The target is a bacterial holo-[acyl-carrier-protein] synthase.

Target sequence: MMKQLGVDIVAVARIRTLGERYGERFLNRVYSASELSTCDRPDRWQCLAGRWAAKEAVIKLLPSRDLPTLREVEIAPGPEGAPIAVIRGTPWFNCSLSISHERDYAVAVAMVIQGEYGSMYESGDS

Starting nanobody, numbered sequentially along the chain: QVQLVETGGGLVQPGGSLRLSCTASGFTFSIYWMTWYRQAPGKQRELVAVISPDGAKTNYTDSVRGRFTISRDNTKNMVYLQMNSLKPEDTAVYYCNVLGSNSWGQGTQVTVSS

In silico complex, binder last:
Amino acid sequence: MMKQLGVDIVAVARIRTLGERYGERFLNRVYSASELSTCDRPDRWQCLAGRWAAKEAVIKLLPSRDLPTLREVEIAPGPEGAPIAVIRGTPWFNCSLSISHERDYAVAVAMVIQGEYGSMYESGDS
Amino acid sequence: QVQLVETGGGLVQPGGSLRLSCTASGFTFSIYWMTWYRQAPGKQRELVAVISPDGAKTNYTDSVRGRFTISRDNTKNMVYLQMNSLKPEDTAVYYCNVLGSNSWGQGTQVTVSS
Repeated sequence: MMKQLGVDIVAVARIRTLGERYGERFLNRVYSASELSTCDRPDRWQCLAGRWAAKEAVIKLLPSRDLPTLREVEIAPGPEGAPIAVIRGTPWFNCSLSISHERDYAVAVAMVIQGEYGSMYESGDS
Repeated sequence: QVQLVETGGGLVQPGGSLRLSCTASGFTFSIYWMTWYRQAPGKQRELVAVISPDGAKTNYTDSVRGRFTISRDNTKNMVYLQMNSLKPEDTAVYYCNVLGSNSWGQGTQVTVSS
């Protein structure tokens, strides 16, 4: 049975420490080039921590078999603000995703609205 | 504000090819996933193809896989859809968009008919 709600919280300092210690090799294992570019801004580590939390929250919704890696769950920006999970190149329109962060922590919530993941769905017009 | 202009549609025989173009403006094109959708008369708009911001990742709905190719040029803010081996079932108005956007252009009509 697919879970209906996933949540994760991430310490910004954890992401910053790993990024500063291991550099691009670590970052590229978790984030796409596009995600790193999106977070190339003054609040970079909060932005990256938020995406880490979002990836984890999304993964918690998935069946326990054949789970994607963090890198395989890409958090795409939405032009109206809401991020979209793209899993192994497939957008998951039925996953509602929200990210928030403070200076020290980031949190993300992912919720299944309806339907299944993993296939390119015909977009419902709602 | 997102603005999208689709071109390249037309009438073509089954088995033929068309290349659609999409000019995007009003946003930072290079950071967004881009999509092509299509809408046949009386049907809901359906996702056809997606492409990652750097162009390295693509995906397609099953009915077009192997026949259609999405590509992008970030220096020109353009998205393309190369459509080969066209079938009557591909007849639709085709739209490009930013993944997750509800702001639609006018689209471009593709008609595949004998």

All structures and effects on binding described here are computed predictions, not measurements.

What does Tyr32His + Lys57Arg do to the starting design?

Prediction: The calculation disfavors the pair. In CDR1, His32 touches target Pro77, Gly78 and Pro79, as tyrosine does. In CDR2, Arg57 keeps the salt bridge to target Glu74 and no longer sits near the like charge of target Arg71. These contacts do not explain the decline. The starting sequence remains the working design.

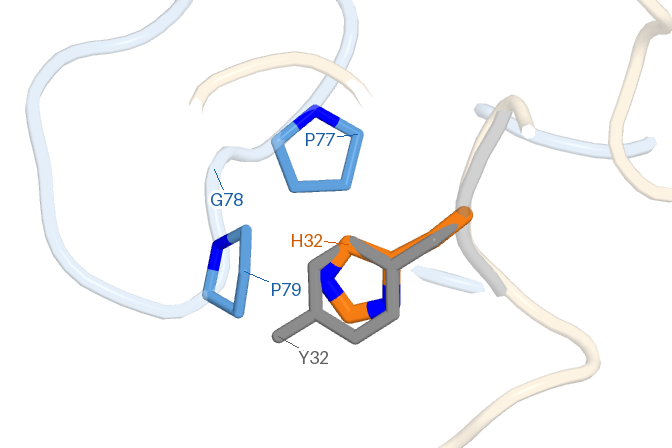
Tyr32His beside target Pro77, Gly78 and Pro79, with old side chains gray, new ones orange and target residues blue. Throughout, dashed lines are the polar contacts of just the one model drawn; the text goes by what most predictions agree on, which may be fewer bonds.

How does Asn59His + Leu99Phe fare?

Prediction: Modelled binding is weaker. CDR2's Asn59 hydrogen-bonds to target Thr90 and the backbone of Gly89, whereas histidine finds no steady partner. In CDR3, Phe99 keeps leucine's contacts with target Ile84, Pro91 and Phe93 and adds Trp92, but the nanobody shifts, taking its Trp33 away from target Glu74 and Ala76. Either mutation could be responsible, and neither is kept.

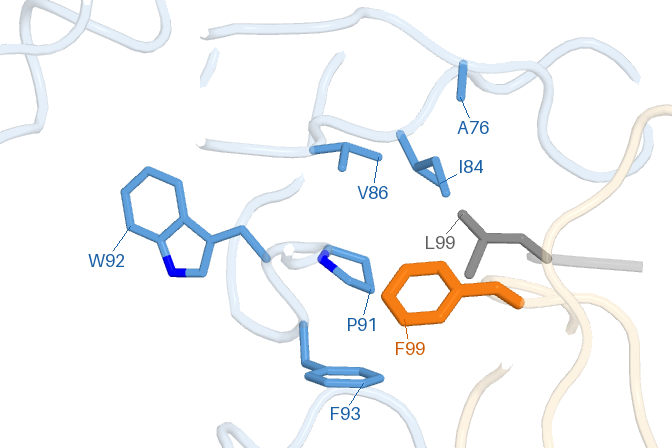
Leu99Phe among target Ile84, Pro91, Trp92 and Phe93.

What happens with Tyr32Leu + Val50Tyr?

Prediction: Computed affinity falls sharply. Leu32 retains only Pro77 of the target's Pro77–Pro79 stretch. In CDR2, Tyr50 reaches beyond valine's partner, target Pro91, to Phe93 and Met120. The binder also moves, and its Trp33 stops resting against target Glu74. The extra reach does not rescue the pair, which is dropped.

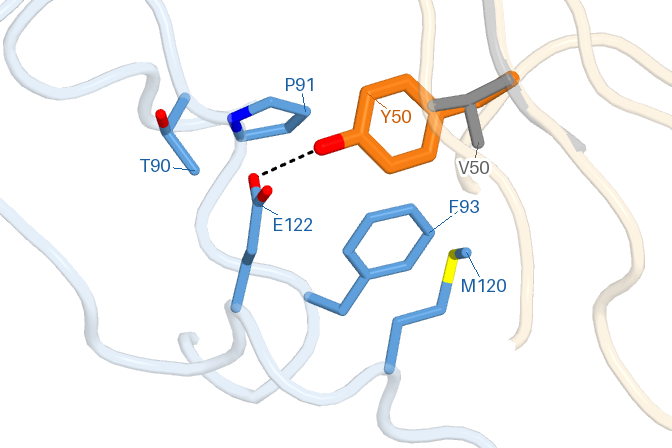
Val50Tyr near target Pro91, Phe93 and Met120, with the old binder laid onto the new pose.

And Gly100Pro + Asn102Leu, both in CDR3?

Prediction: The calculation strongly disfavors this candidate, and no reliable binding arrangement emerges. Gly100 only grazes target Pro79 and Ile84, and Asn102 has no steady contact, so lost contacts explain little. Proline may restrict a backbone that needs glycine's freedom, though the leucine could also contribute.

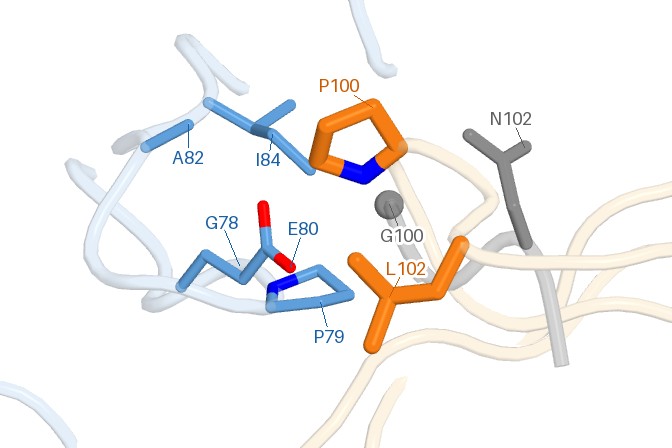
Gly100Pro + Asn102Leu near target Gly78, Pro79, Glu80 and Ile84.

What comes of Ser52Asn + Pro53Ser in CDR2?

Prediction: The modelled interaction gets stronger. Before, Ser52 has no steady partner and Pro53 simply rests against Ser34, on a target helix. Now Asn52 and Ser53 both hydrogen-bond to that serine. An exposed hydroxyl plausibly suits polar neighbors, although the two mutations' shares cannot be separated. This becomes the working design.

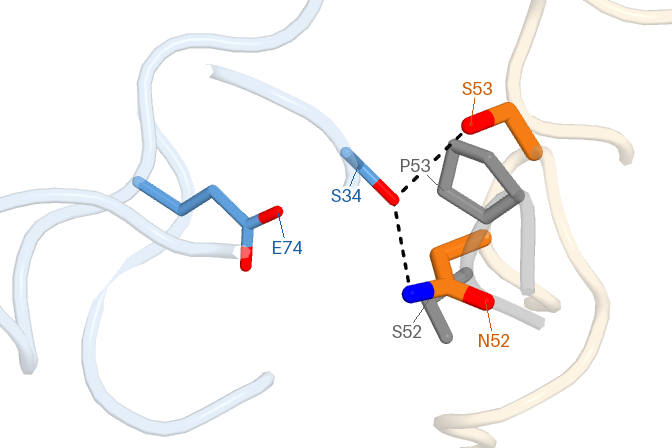
Ser52Asn + Pro53Ser with target Ser34 and Glu74.

How does the working design respond to Trp33Leu + Ser101Thr?

Prediction: Computed binding is much weaker, and the binder's placement becomes uncertain. CDR1's Trp33 lies across target strand residues Glu74, Ala76 and Val86, while CDR3's Ser101 just brushes target Pro79. Losing the broad indole ring is the likelier cause, but this pair cannot establish that. Both mutations are discarded.

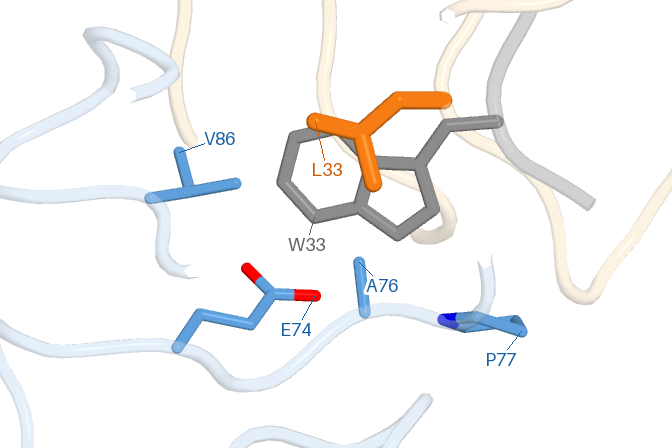
Trp33Leu facing target Glu74, Ala76, Pro77 and Val86.

What about Ala56Gly?

Prediction: It is expected to be harmless, with no clear gain either. Neither residue at this CDR2 position makes steady contact with the target, so removing the methyl group apparently costs little. The working design keeps alanine.

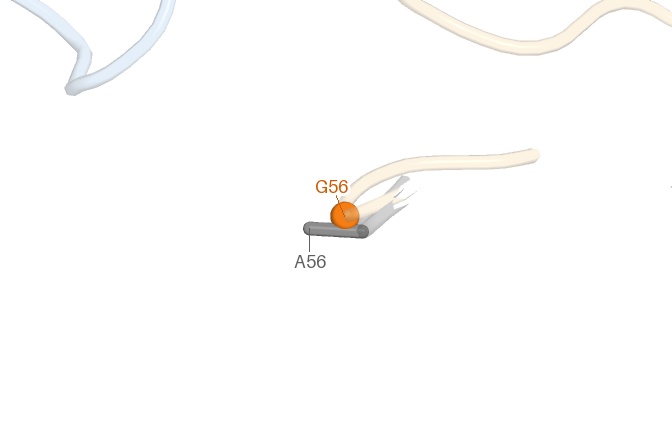
Ala56Gly, with no target residue close enough to be drawn.

Where does Tyr32Leu + Asn52Ser lead?

Prediction: Modelled affinity drops steeply. Leu32 touches target Pro77 but loses Gly78, and the shorter Ser52 gives up asparagine's hydrogen bond to target Ser34. The binder's Asp54 picks up a bond to that serine, while its framework Leu47 loses target Pro91. With two loops altered, the cost cannot be assigned to one mutation, and neither is kept.

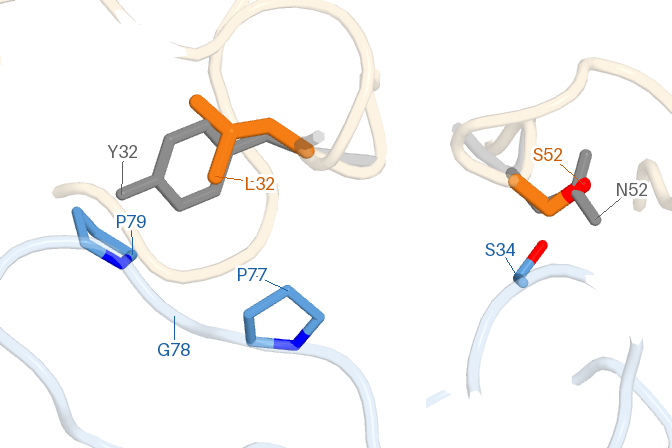
Tyr32Leu + Asn52Ser with target Ser34, Pro77, Gly78 and Pro79.

What is the effect of Ile31Tyr in CDR1?

Prediction: The calculation favors it. Isoleucine makes only glancing contact with target Pro77, whereas tyrosine lies against both Pro77 and the helix residue Thr38. The longer, flat side chain seems to span the gap between them, and aromatic rings often sit well against proline. Tyr31 joins the working design.

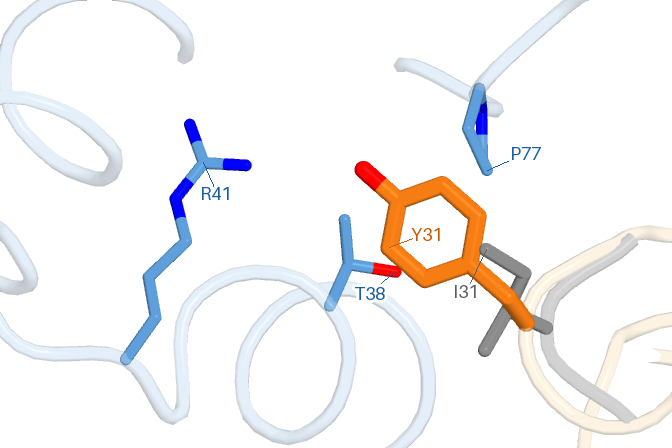
Ile31Tyr near target Thr38, Arg41 and Pro77.

What does Tyr32Ala do at the neighboring position?

Prediction: It is expected to be very harmful. Tyr32 covers target Pro77 and Gly78, but alanine holds on to neither, and the binder's Tyr31 loses Pro77 as well. This suggests that the ring at position 32 both touches the target and helps position its neighbor. Tyr32 stays.

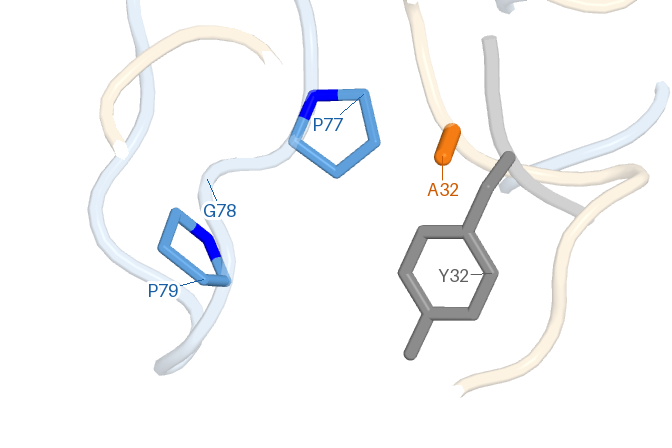
Tyr32Ala opposite target Pro77, Gly78 and Pro79.

How does Trp33Lys + Ser53Phe turn out?

Prediction: The modelled interaction gets far weaker, with no dependable placement of the binder. Lysine could in principle pair with target Glu74, but it lacks tryptophan's flat surface for covering target Ala76 and Val86. Phe53, meanwhile, cannot supply serine's hydrogen bond to target Ser34. Both changes may contribute, and the candidate is set aside.

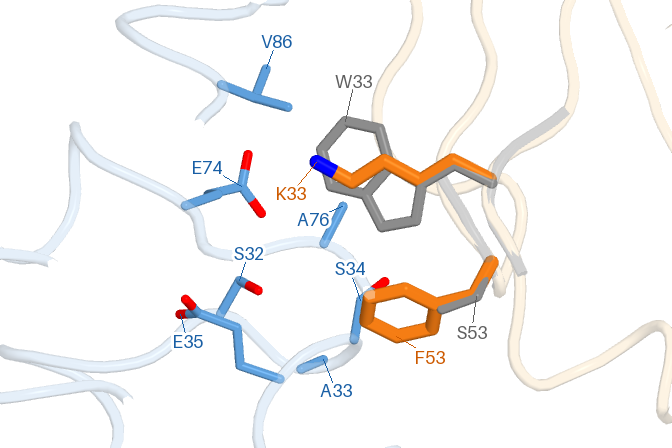
Trp33Lys + Ser53Phe laid onto the earlier pose, near target Ser34, Glu74, Ala76 and Val86.

And Trp33His on its own?

Prediction: Computed affinity falls a long way. Histidine hydrogen-bonds to target Glu74 and still touches Ala76, but no longer reaches Val86. The salt bridge between the binder's Lys57 and target Glu74 also disappears. A small aromatic ring with a polar bond apparently cannot replace tryptophan's broad coverage, so Trp33 stays.

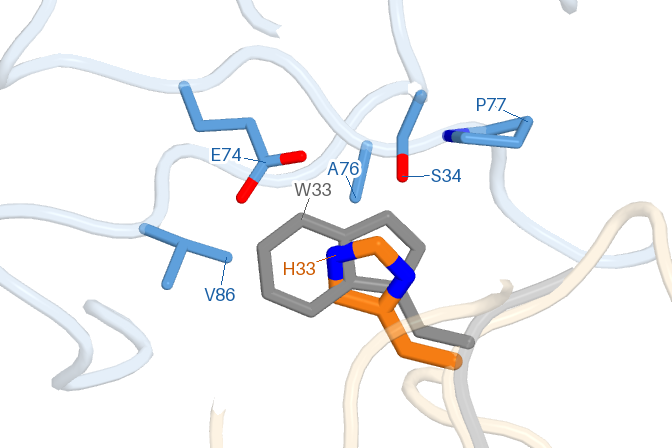
Trp33His against target Glu74, Ala76 and Val86.

What follows from Val50Ala + Ser101Met?

Prediction: This candidate is heavily disfavored by the calculation, which cannot place it reliably. Alanine trims the valine that touches target Pro91, and methionine adds bulk where Ser101 only skims target Pro79. A gap at one site or crowding at the other could explain the result. Neither mutation is carried forward.

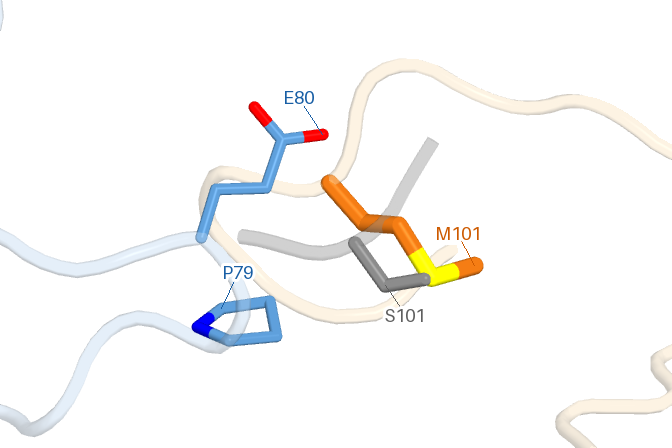
Ser101Met beside target Pro79 and Glu80.

How does CDR2 take Ser53Gln + Lys57Thr?

Prediction: Computed affinity rises. Gln53 trades serine's hydrogen bond with target Ser34 for one with Thr38, while still lying against Ser34. Thr57 replaces lysine's salt bridge to target Glu74 with a hydrogen bond, and removes a positive charge from beside target Arg71. The binder's Asn52 now bonds to Glu74 too. Longer reach and reduced repulsion may both help, and the pair enters the working design.

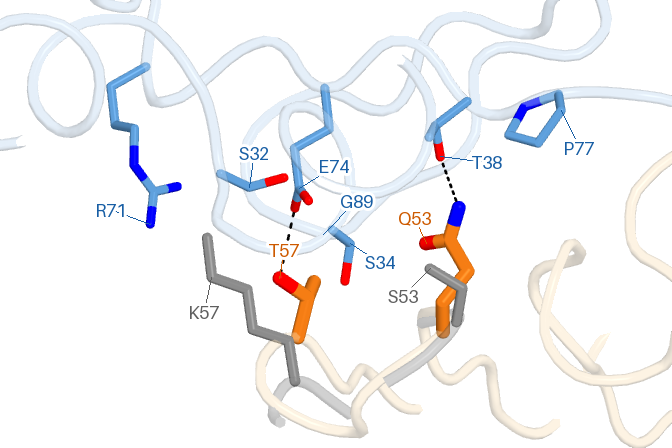
Ser53Gln + Lys57Thr with target Ser34, Thr38, Arg71 and Glu74.

What does Tyr32Leu do by itself?

Prediction: Modelled binding is weaker. Leucine loses target Gly78 and only grazes Pro77, while the binder's Tyr31 comes away from target Thr38 and Pro77. As with alanine, the damage spreads to the neighbor, suggesting that this site needs tyrosine's shape more than hydrophobicity alone. The mutation is dropped.

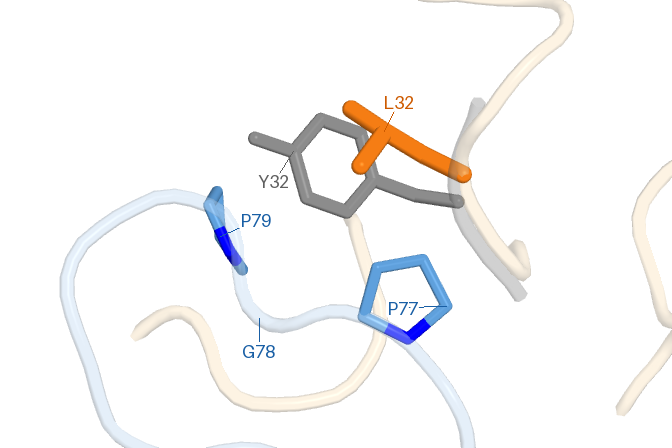
Tyr32Leu beside target Pro77, Gly78 and Pro79.

What happens to the interface with Leu99Ser?

Prediction: The computed interaction gets much weaker. Leu99 sits against the target's nonpolar Ile84, Pro91 and Phe93, where the small, polar serine makes only faint contacts. The binder shifts, its Tyr31 leaving target Thr38 and Pro77 and its Trp33 no longer lying on target Glu74. Leucine therefore appears to anchor the wider interface, and it is retained.

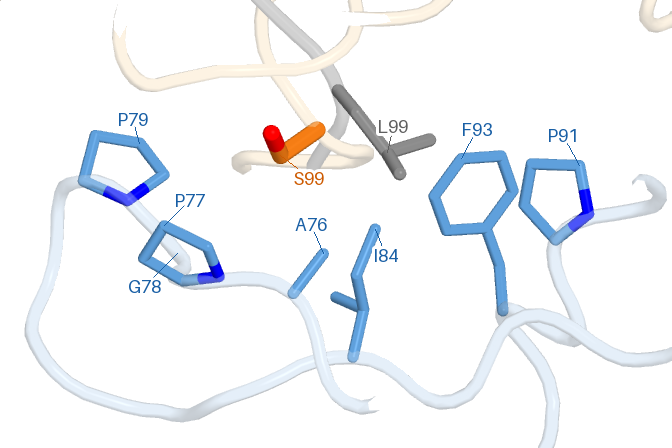
Leu99Ser near target Pro79, Ile84, Pro91 and Phe93.

How does Asp54Leu + Thr57Asn compare?

Prediction: Modelled affinity is about unchanged. Leu54 exchanges aspartate's hydrogen bond to target Ser34 for nonpolar contact with Ala33, Ser34 and Ser37, and the binder's Trp33 and Gln53 gain bonds to Ser34. However, binder positions 52 and 57 both lose their bonds to target Glu74, and Val50 leaves target Pro91. Gains and losses seem to cancel, and the working design stands.

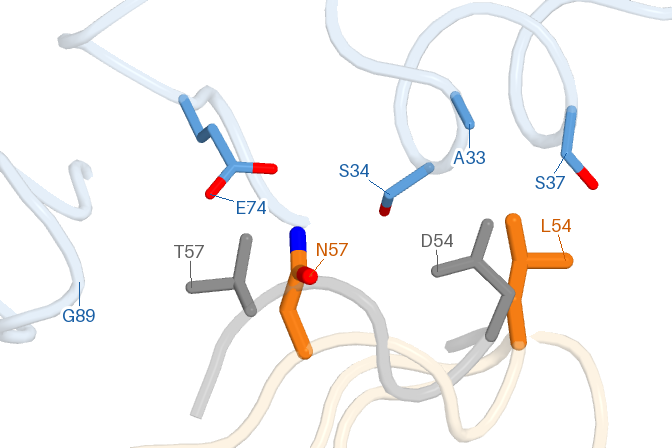
Asp54Leu + Thr57Asn with target Ala33, Ser34, Ser37 and Glu74.

What is the outcome of Leu99Arg?

Prediction: It is expected to be severely harmful, leaving no trustworthy model of the complex. Arginine would bring a long, charged side chain to target Ile84, Pro91 and Phe93, which offer no opposite charge. Together with the serine result, this points to a site that prefers a nonpolar occupant. Leu99 stays.

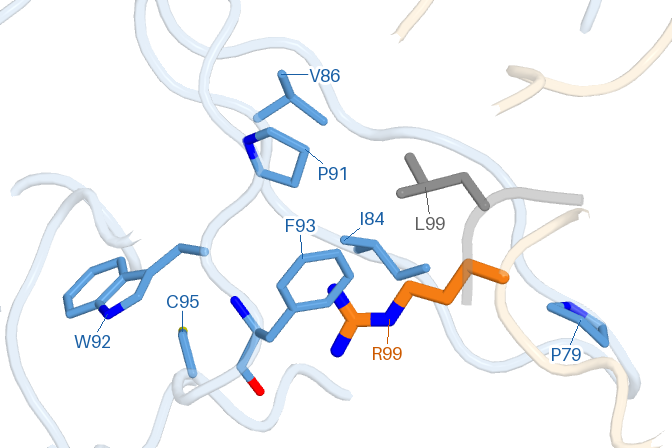
Leu99Arg laid onto the earlier pose, among target Ile84, Val86, Pro91 and Phe93.

Which design comes out best overall?

Prediction: The working design, carrying Ile31Tyr + Ser52Asn + Pro53Gln + Lys57Thr relative to the start, has much stronger predicted binding and a confidently modelled interface.

Final sequence: QVQLVETGGGLVQPGGSLRLSCTASGFTFSYYWMTWYRQAPGKQRELVAVINQDGATTNYTDSVRGRFTISRDNTKNMVYLQMNSLKPEDTAVYYCNVLGSNSWGQGTQVTVSS

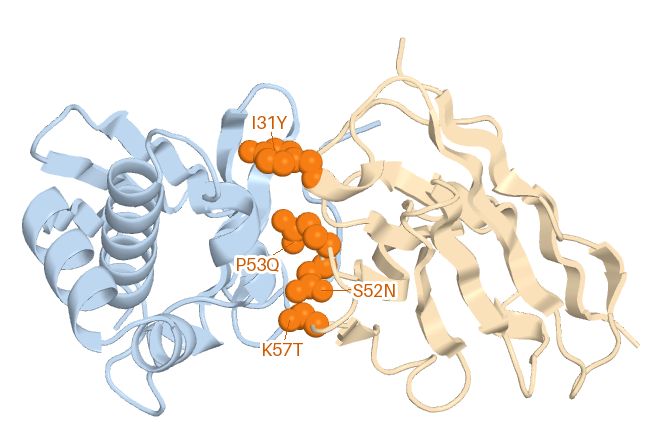
The final complex, with the target pale blue, the binder pale orange and side chains that differ from the start as orange spheres.

What does this target want from a binder?

The predictions favor large aromatic side chains in CDR1: Tyr31 spanning target Thr38 and Pro77, Tyr32 over Pro77 and Gly78, and Trp33 across Glu74, Ala76 and Val86. They also favor a medium-sized nonpolar residue, Leu99, against target Ile84, Pro91 and Phe93, with the binder's Leu47 and Val50 covering adjoining surface.

In CDR2, the calculations favor hydrogen-bonding side chains, with Asn52 and Thr57 meeting target Glu74, Gln53 reaching Thr38, and Asn59 engaging Gly89 and Thr90. This region appears more adaptable, since position 56 tolerates glycine and positions 54 and 57 can change together at no clear cost.

The predictions argue against smaller side chains at binder positions 32 and 33, and against serine or a positive charge at 99. Changes at 50, 59 and 100 to 102, and phenylalanine at 99, are disfavored only within pairs, so those warnings are less certain.